The surface we are looking at is helical, and it belongs to a DUF2526 domain-containing protein. Leucine, valine and isoleucine side chains lie along it, with polar residues and arginines around them. A nanobody of 124 residues covers this surface. Every structure and binding effect here is inferred by computation, and none has been observed in an experiment.

Here is the target: MSHLEEVVTRVDAAIKESVIAHMNELLVELSNDPELSREDRYTQQQRLRNTIAHHGRHHQEEVEARREQLTKNGTIL

And here is the starting nanobody: QVQLQESGGGLVQAGGSLKLSCTASGLGGIPEYMGWFRQIARKKREFVASIFISNNVTNYLDSVKGRFIISRDDAKNTLYLQMNSLKPEDTAVYYCAAFVLGPDGDPYGWAVYWGQGTQVTVSS

Modelled complex:
């Protein structure tokens, strides 16, 4: 199995597992991977990044809906 | 040149609180998101929390949810981590991280930048 094939398998598994901490940690690990080409690294990191973004957005939307119109107008918190 | 500077670490008793800060400069691009990782000696860095810059969506390590709050102050270009109800297992070096797409116009350039770390020690 090539190194790229191994990495793709790990990214697939991490996305299927859907644990935020593990996906972020793999994203960092790939940033330091000397055996991936820049394009292959970018492609796999983008898969993780997109999954992380959608996971967090759905949770945030559920919390906000439950708390009615929780808004942070003019405040970054 | 990118600089991330953490502060706010220290020694605190279990149950106490600390607020970490991270000031960023020279990123060269707009970060996709920023976050906090922590490291116990000789172990891999563990994800703690992240915040997406465009929409303030946050993510947390399950064991810190409800105790830690990540936030930003855009005017000060500063990332925060409010740490409440601290436990001895939270003892670690805490690192600020910035995830930047395309620094210097590189279309394949996902870069992770790190601060120097700040020690947090929670005594029982």

Numbering runs straight along each chain, without an antibody scheme. The nanobody's framework residues Phe37, Phe47 and Trp114 cover the target's stretch from Ile20 to Val28. Its CDR2 reaches the target's Ile52, Ala53 and Gly56, and its CDR3 lies across Tyr42. Two salt bridges join binder Glu32 to target Arg49 and binder Asp106 to target Arg38. Each replacement is made in the best design so far and compared with it.

We begin in CDR2 with V57M, and predicted affinity is essentially unchanged. Valine rests against the target's Gly56, while the longer methionine reaches Ala53, and binder Tyr33 slips off target Leu27. One small hydrophobic contact seems about as useful as the other, so we keep valine.

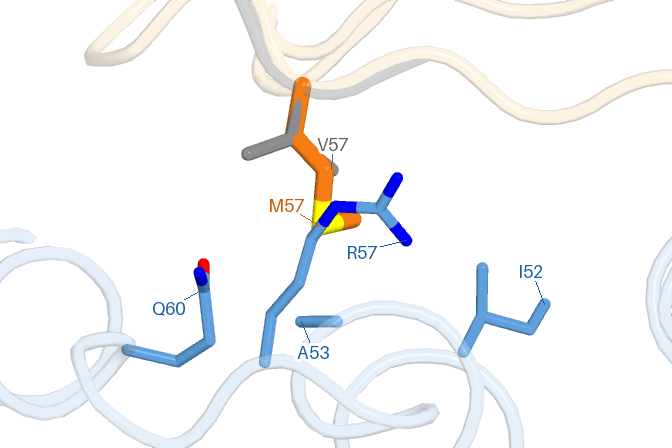
V57M near target Ile52, Ala53, Arg57 and Gln60, with the old binder laid onto the new pose; in close-ups the old side chain is gray, the new one orange and the target blue. Here and below, any dashes link polar atoms that lie close in one sampled model; the text follows the consensus of the predictions, so the two can differ.

Y33D, in CDR1, is predicted to diminish binding greatly. Tyrosine hydrogen-bonds to the target's Asn24 and lies against Leu27. With aspartate, no reliable pose emerges. A plausible cost is stripping water from a negative charge beside a leucine that offers nothing in return.

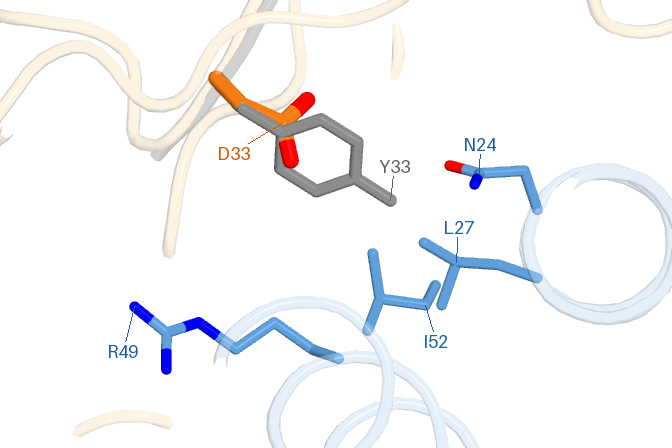
Y33D laid onto the earlier design's pose, with target Asn24, Leu27, Arg49 and Ile52.

With T58I in CDR2, predicted affinity holds about level. Threonine has no lasting contact, and isoleucine only grazes the target's Gln60. Elsewhere, binder Trp110 exchanges its hydrogen bond to target Gln46 for a backbone one to Arg41. The added hydrophobic surface apparently finds little to cover, and threonine stays.

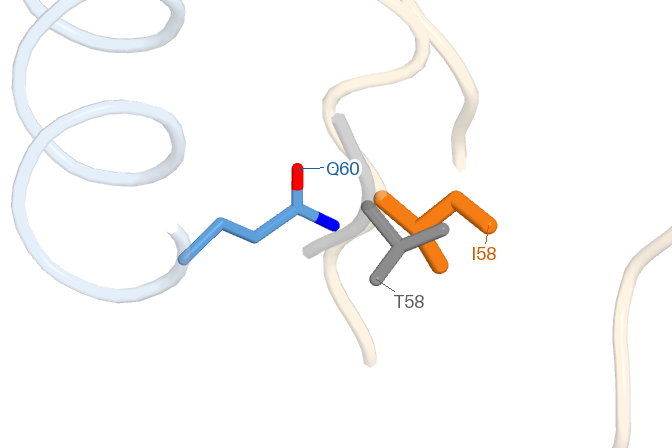
T58I beside target Gln60.

For Y33L, predicted affinity decreases. Leucine only brushes the target's Asn24 and Leu27, both of which tyrosine engages, and binder Trp110 loses its hydrogen bond to target Gln46. Being hydrophobic is evidently not enough here. The branched side chain may take up room without fitting closely.

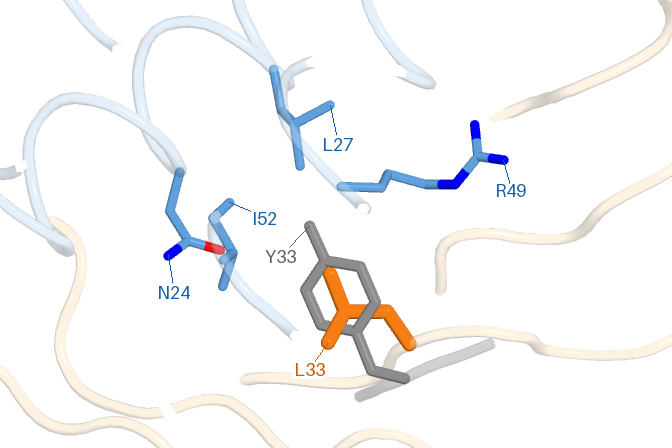
Y33L with target Asn24, Leu27, Arg49 and Ile52.

N59I changes CDR2, and predicted affinity falls steeply. Asparagine sits against the target's Ile20, so you might expect isoleucine to be a natural partner, yet the complex can no longer be placed with confidence. Perhaps the branch near the backbone fits poorly, or the polar amide matters in a way the contacts do not show.

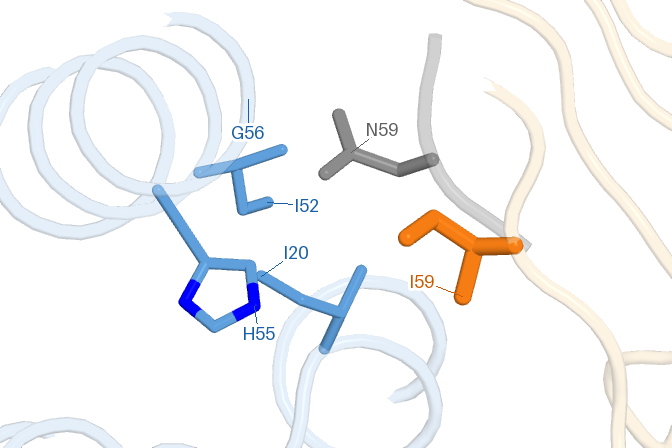
N59I with target Ile20, Ile52, His55 and Gly56.

At the same position, N59R is predicted to diminish binding severely. Again there is no dependable pose to replace the one with asparagine on target Ile20. A branched hydrocarbon and a long cation both fare badly, which suggests that this spot suits something compact, polar and neutral. Asparagine remains.

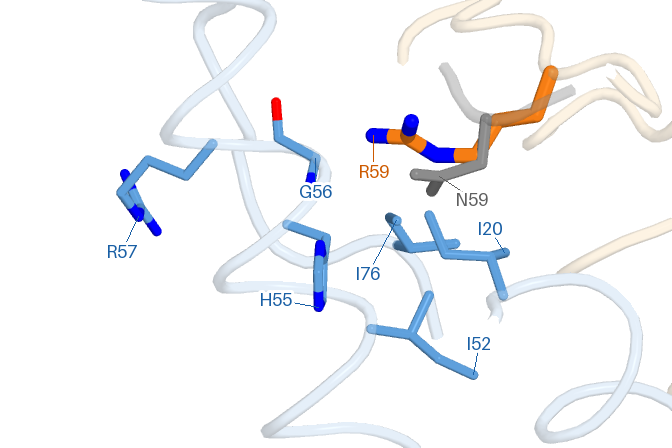
N59R with target Ile20, Ile52, His55, Gly56, Arg57 and Ile76.

Still in CDR2, we come to F52L, where predicted binding is reduced. The phenylalanine ring covers the target's Ile52 and Ala53, while the leucine design has an uncertain pose. Both side chains are nonpolar, so the ring's breadth and flatness are probably what count against this patch of helix.

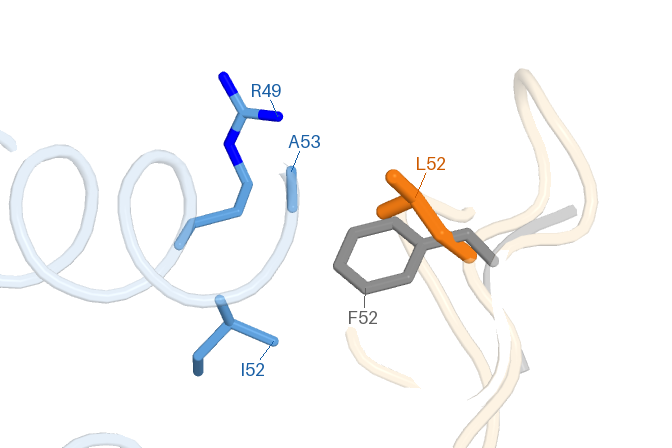
F52L with target Arg49, Ile52 and Ala53.

In CDR3, F99K brings a large decrease in predicted affinity. Phenylalanine lies on the target's Leu27 and Val28, and lysine yields no trustworthy pose. We can infer that a charged, flexible chain is a poor cover for two hydrocarbon side chains.

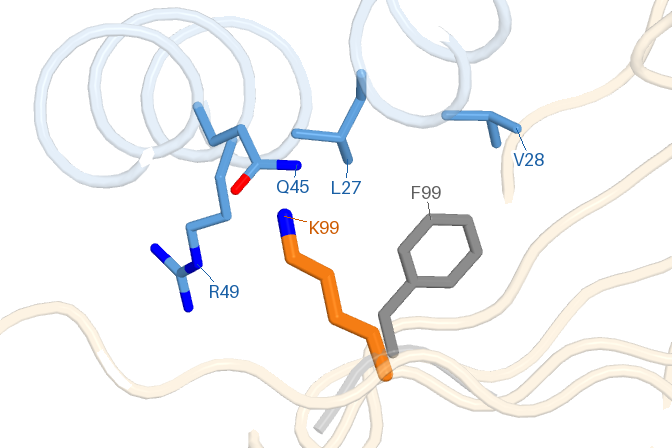
F99K laid onto the earlier design's pose, with target Leu27, Val28, Gln45 and Arg49.

When the replacement is F99P, predicted affinity falls. This pose is also unresolved. Proline carries no charge, but it is probably too short to span target Leu27 and Val28 as phenylalanine does, and it constrains the backbone. The two designs together argue for keeping a large nonpolar ring.

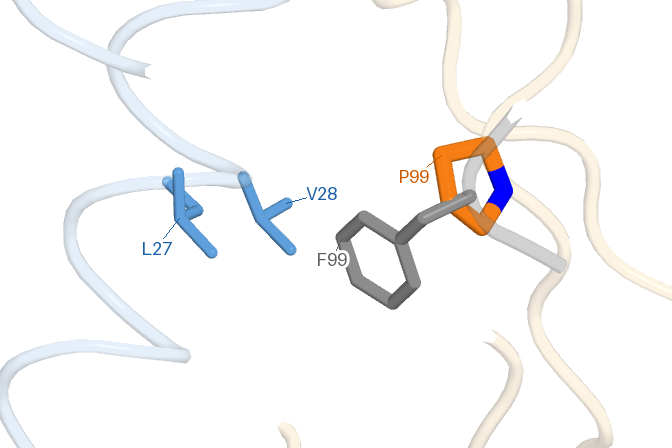
F99P with target Leu27 and Val28.

Further along CDR3, W110D is predicted to diminish binding. Tryptophan nestles against the target's Tyr42, Gln45 and Arg49 and hydrogen-bonds to Gln46. Aspartate could in principle pair with the arginine, but no convincing pose appears. The broad indole surface seems more valuable here than a complementary charge.

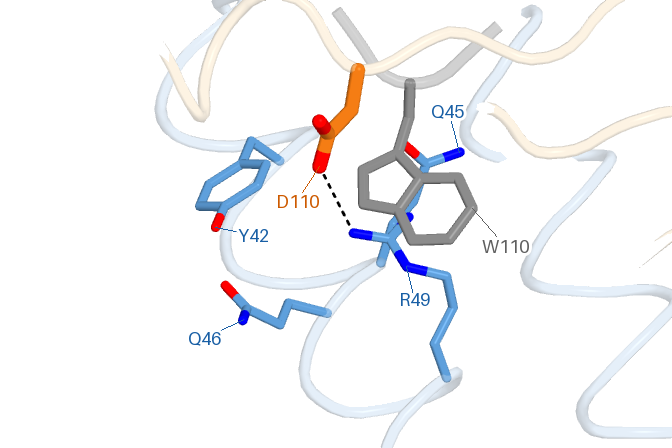
W110D with target Tyr42, Gln45, Gln46 and Arg49.

We return to CDR1 with Y33S, and predicted affinity increases greatly. Serine gives up tyrosine's contacts with target Asn24 and Leu27 and makes no stable ones of its own. Binder Trp110 now meets Leu27 in place of binder Phe99, and loses its hydrogen bond to target Gln46. A small neutral side chain may let the neighbors settle differently, though the contacts do not really account for a gain this large. This becomes the best design so far.

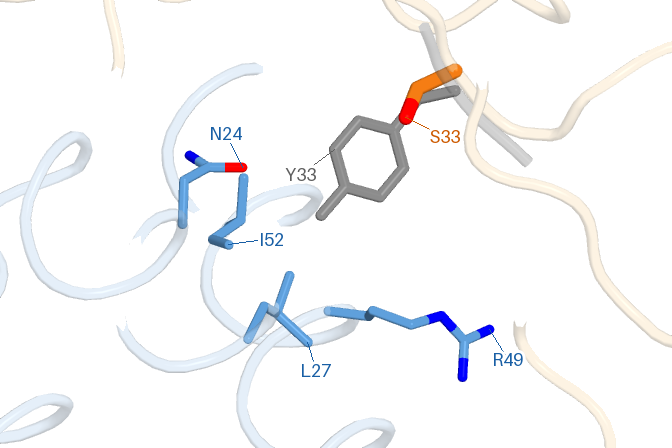
Y33S with target Asn24, Leu27, Arg49 and Ile52.

From there, S33W is predicted to boost binding. Where serine has no steady partner, tryptophan lies across the target's Leu27 and Val28. Binder Phe99 takes Leu27 back from Trp110, binder Phe37 gains target Glu25, and binder Phe47 lets go of target Ile20. Binder Lys44 also comes near target Arg10, a pairing of like charges.

The indole's coverage of the hydrophobic pair plausibly outweighs these costs. Size alone cannot explain position 33, since both serine and tryptophan surpass tyrosine, while leucine and aspartate trail it. Exact fit seems to matter more. We carry tryptophan forward.

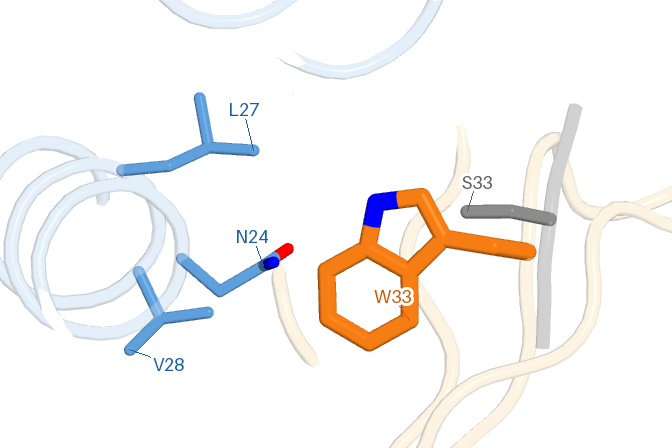
S33W with target Asn24, Leu27 and Val28.

Now N55L, in CDR2: predicted affinity falls sharply. Asparagine has no persistent contact, whereas leucine leans on the target's Arg57. Binder Phe99 gains target Val28, binder Tyr108 gains target Glu39, and Lys44 parts from Arg10. But binder Trp33 leaves both Leu27 and Val28 and hydrogen-bonds to target Asn24 instead. That lost hydrophobic packing is a likely cause, and it shows why we judge a new contact by the whole interface. We keep asparagine.

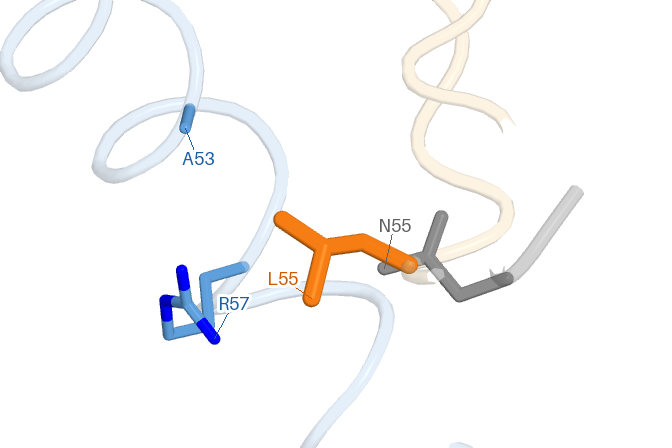
N55L with target Ala53 and Arg57.

Y108Q, in CDR3, leaves predicted binding much reduced. Both side chains rest on the target's Tyr42, so the contacts alone do not explain the difference. One reasonable reading is that an aromatic ring makes a broader, more rigid partner for that tyrosine than a flexible amide does.

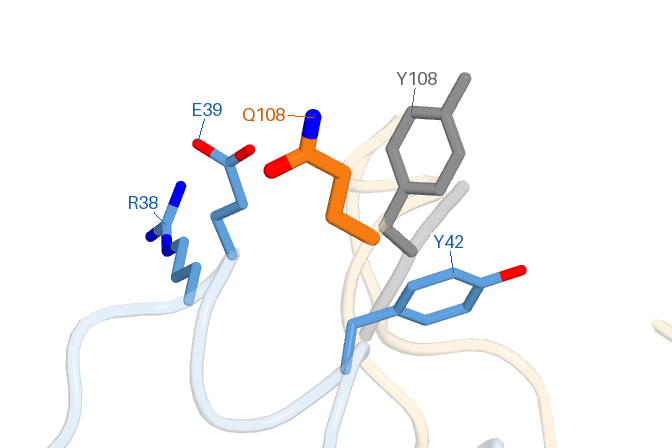
Y108Q with target Arg38, Glu39 and Tyr42.

A few residues on, A111N produces a large fall in predicted affinity. Alanine only skims the target's Ser31, and with asparagine the pose becomes unreliable. There may be little room for a larger polar group here, directly beside the binder's Trp110.

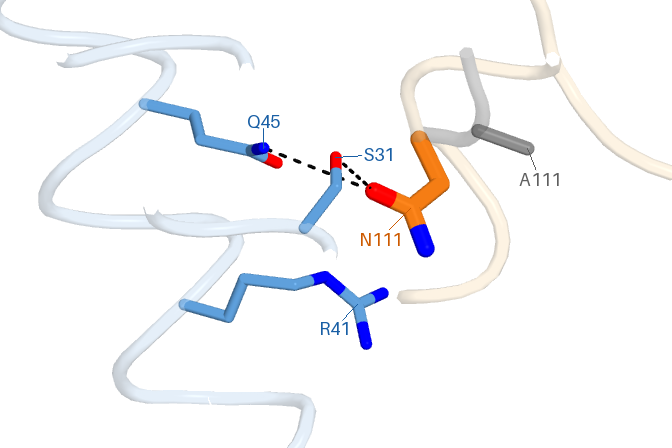
A111N with target Ser31, Arg41 and Gln45.

Next door, V112A makes no appreciable difference to predicted affinity. In the best design so far, this valine touches the target's Val28, and alanine does the same. The two extra methyl groups appear to contribute little, and with no gain from removing them, valine stays.

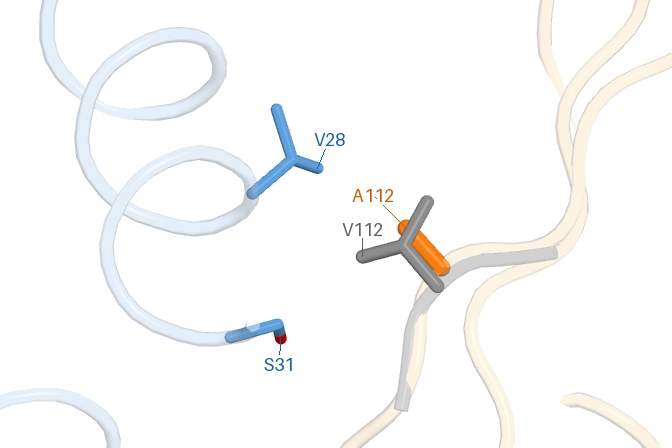
V112A with target Val28 and Ser31.

With G102Y in CDR3, predicted affinity decreases markedly. Glycine holds no regular contact with the target, and the tyrosine design has no credible pose, so contacts cannot tell us why. Glycine permits backbone angles that other residues resist, and the loop may need that freedom.

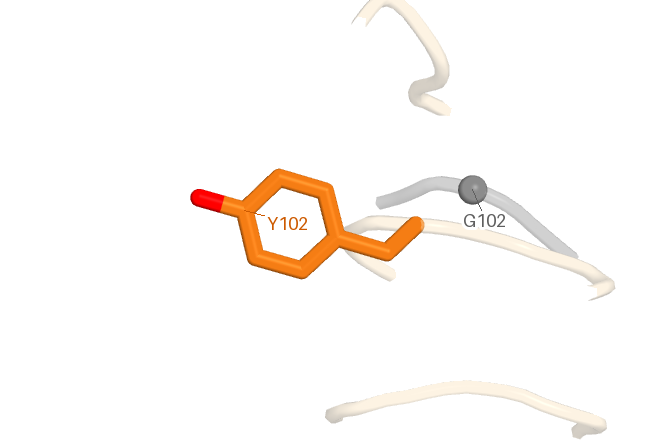
G102Y laid onto the earlier design's pose, with no target residue close enough to be drawn.

The best design overall therefore differs from the start by one replacement, Y33W, reached by way of serine. Its predicted affinity is far higher, and its interface is modeled with confidence.

Here is its sequence: QVQLQESGGGLVQAGGSLKLSCTASGLGGIPEWMGWFRQIARKKREFVASIFISNNVTNYLDSVKGRFIISRDDAKNTLYLQMNSLKPEDTAVYYCAAFVLGPDGDPYGWAVYWGQGTQVTVSS

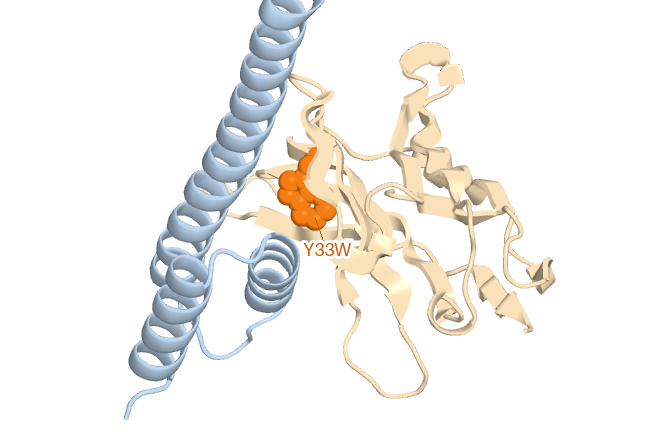
The whole final complex, with the target pale blue, the binder pale orange and the side chain that differs from the start as orange spheres.

So what does this target want from a binder? The predictions favor aromatic cover over its Leu27 and Val28, supplied by tryptophan at binder position 33 and phenylalanine at 99. They favor rings around the target's Tyr42, with tyrosine at binder 108 and tryptophan at 110, and phenylalanine at binder 52 against target Ile52. The framework rings and the two salt bridges persist in the final model, although no replacement tests them.

The predictions also favor compact residues in the supporting binder positions: asparagine at 55 and 59, glycine at 102 and alanine at 111. Positions 57, 58 and 112 each tolerate the one nonpolar replacement tried. What the predictions discourage is charge at 33, 59, 99 or 110, shrinking the rings at 52, 99, 108 or 110, and adding bulk to a loop residue simply because it has little contact with the target.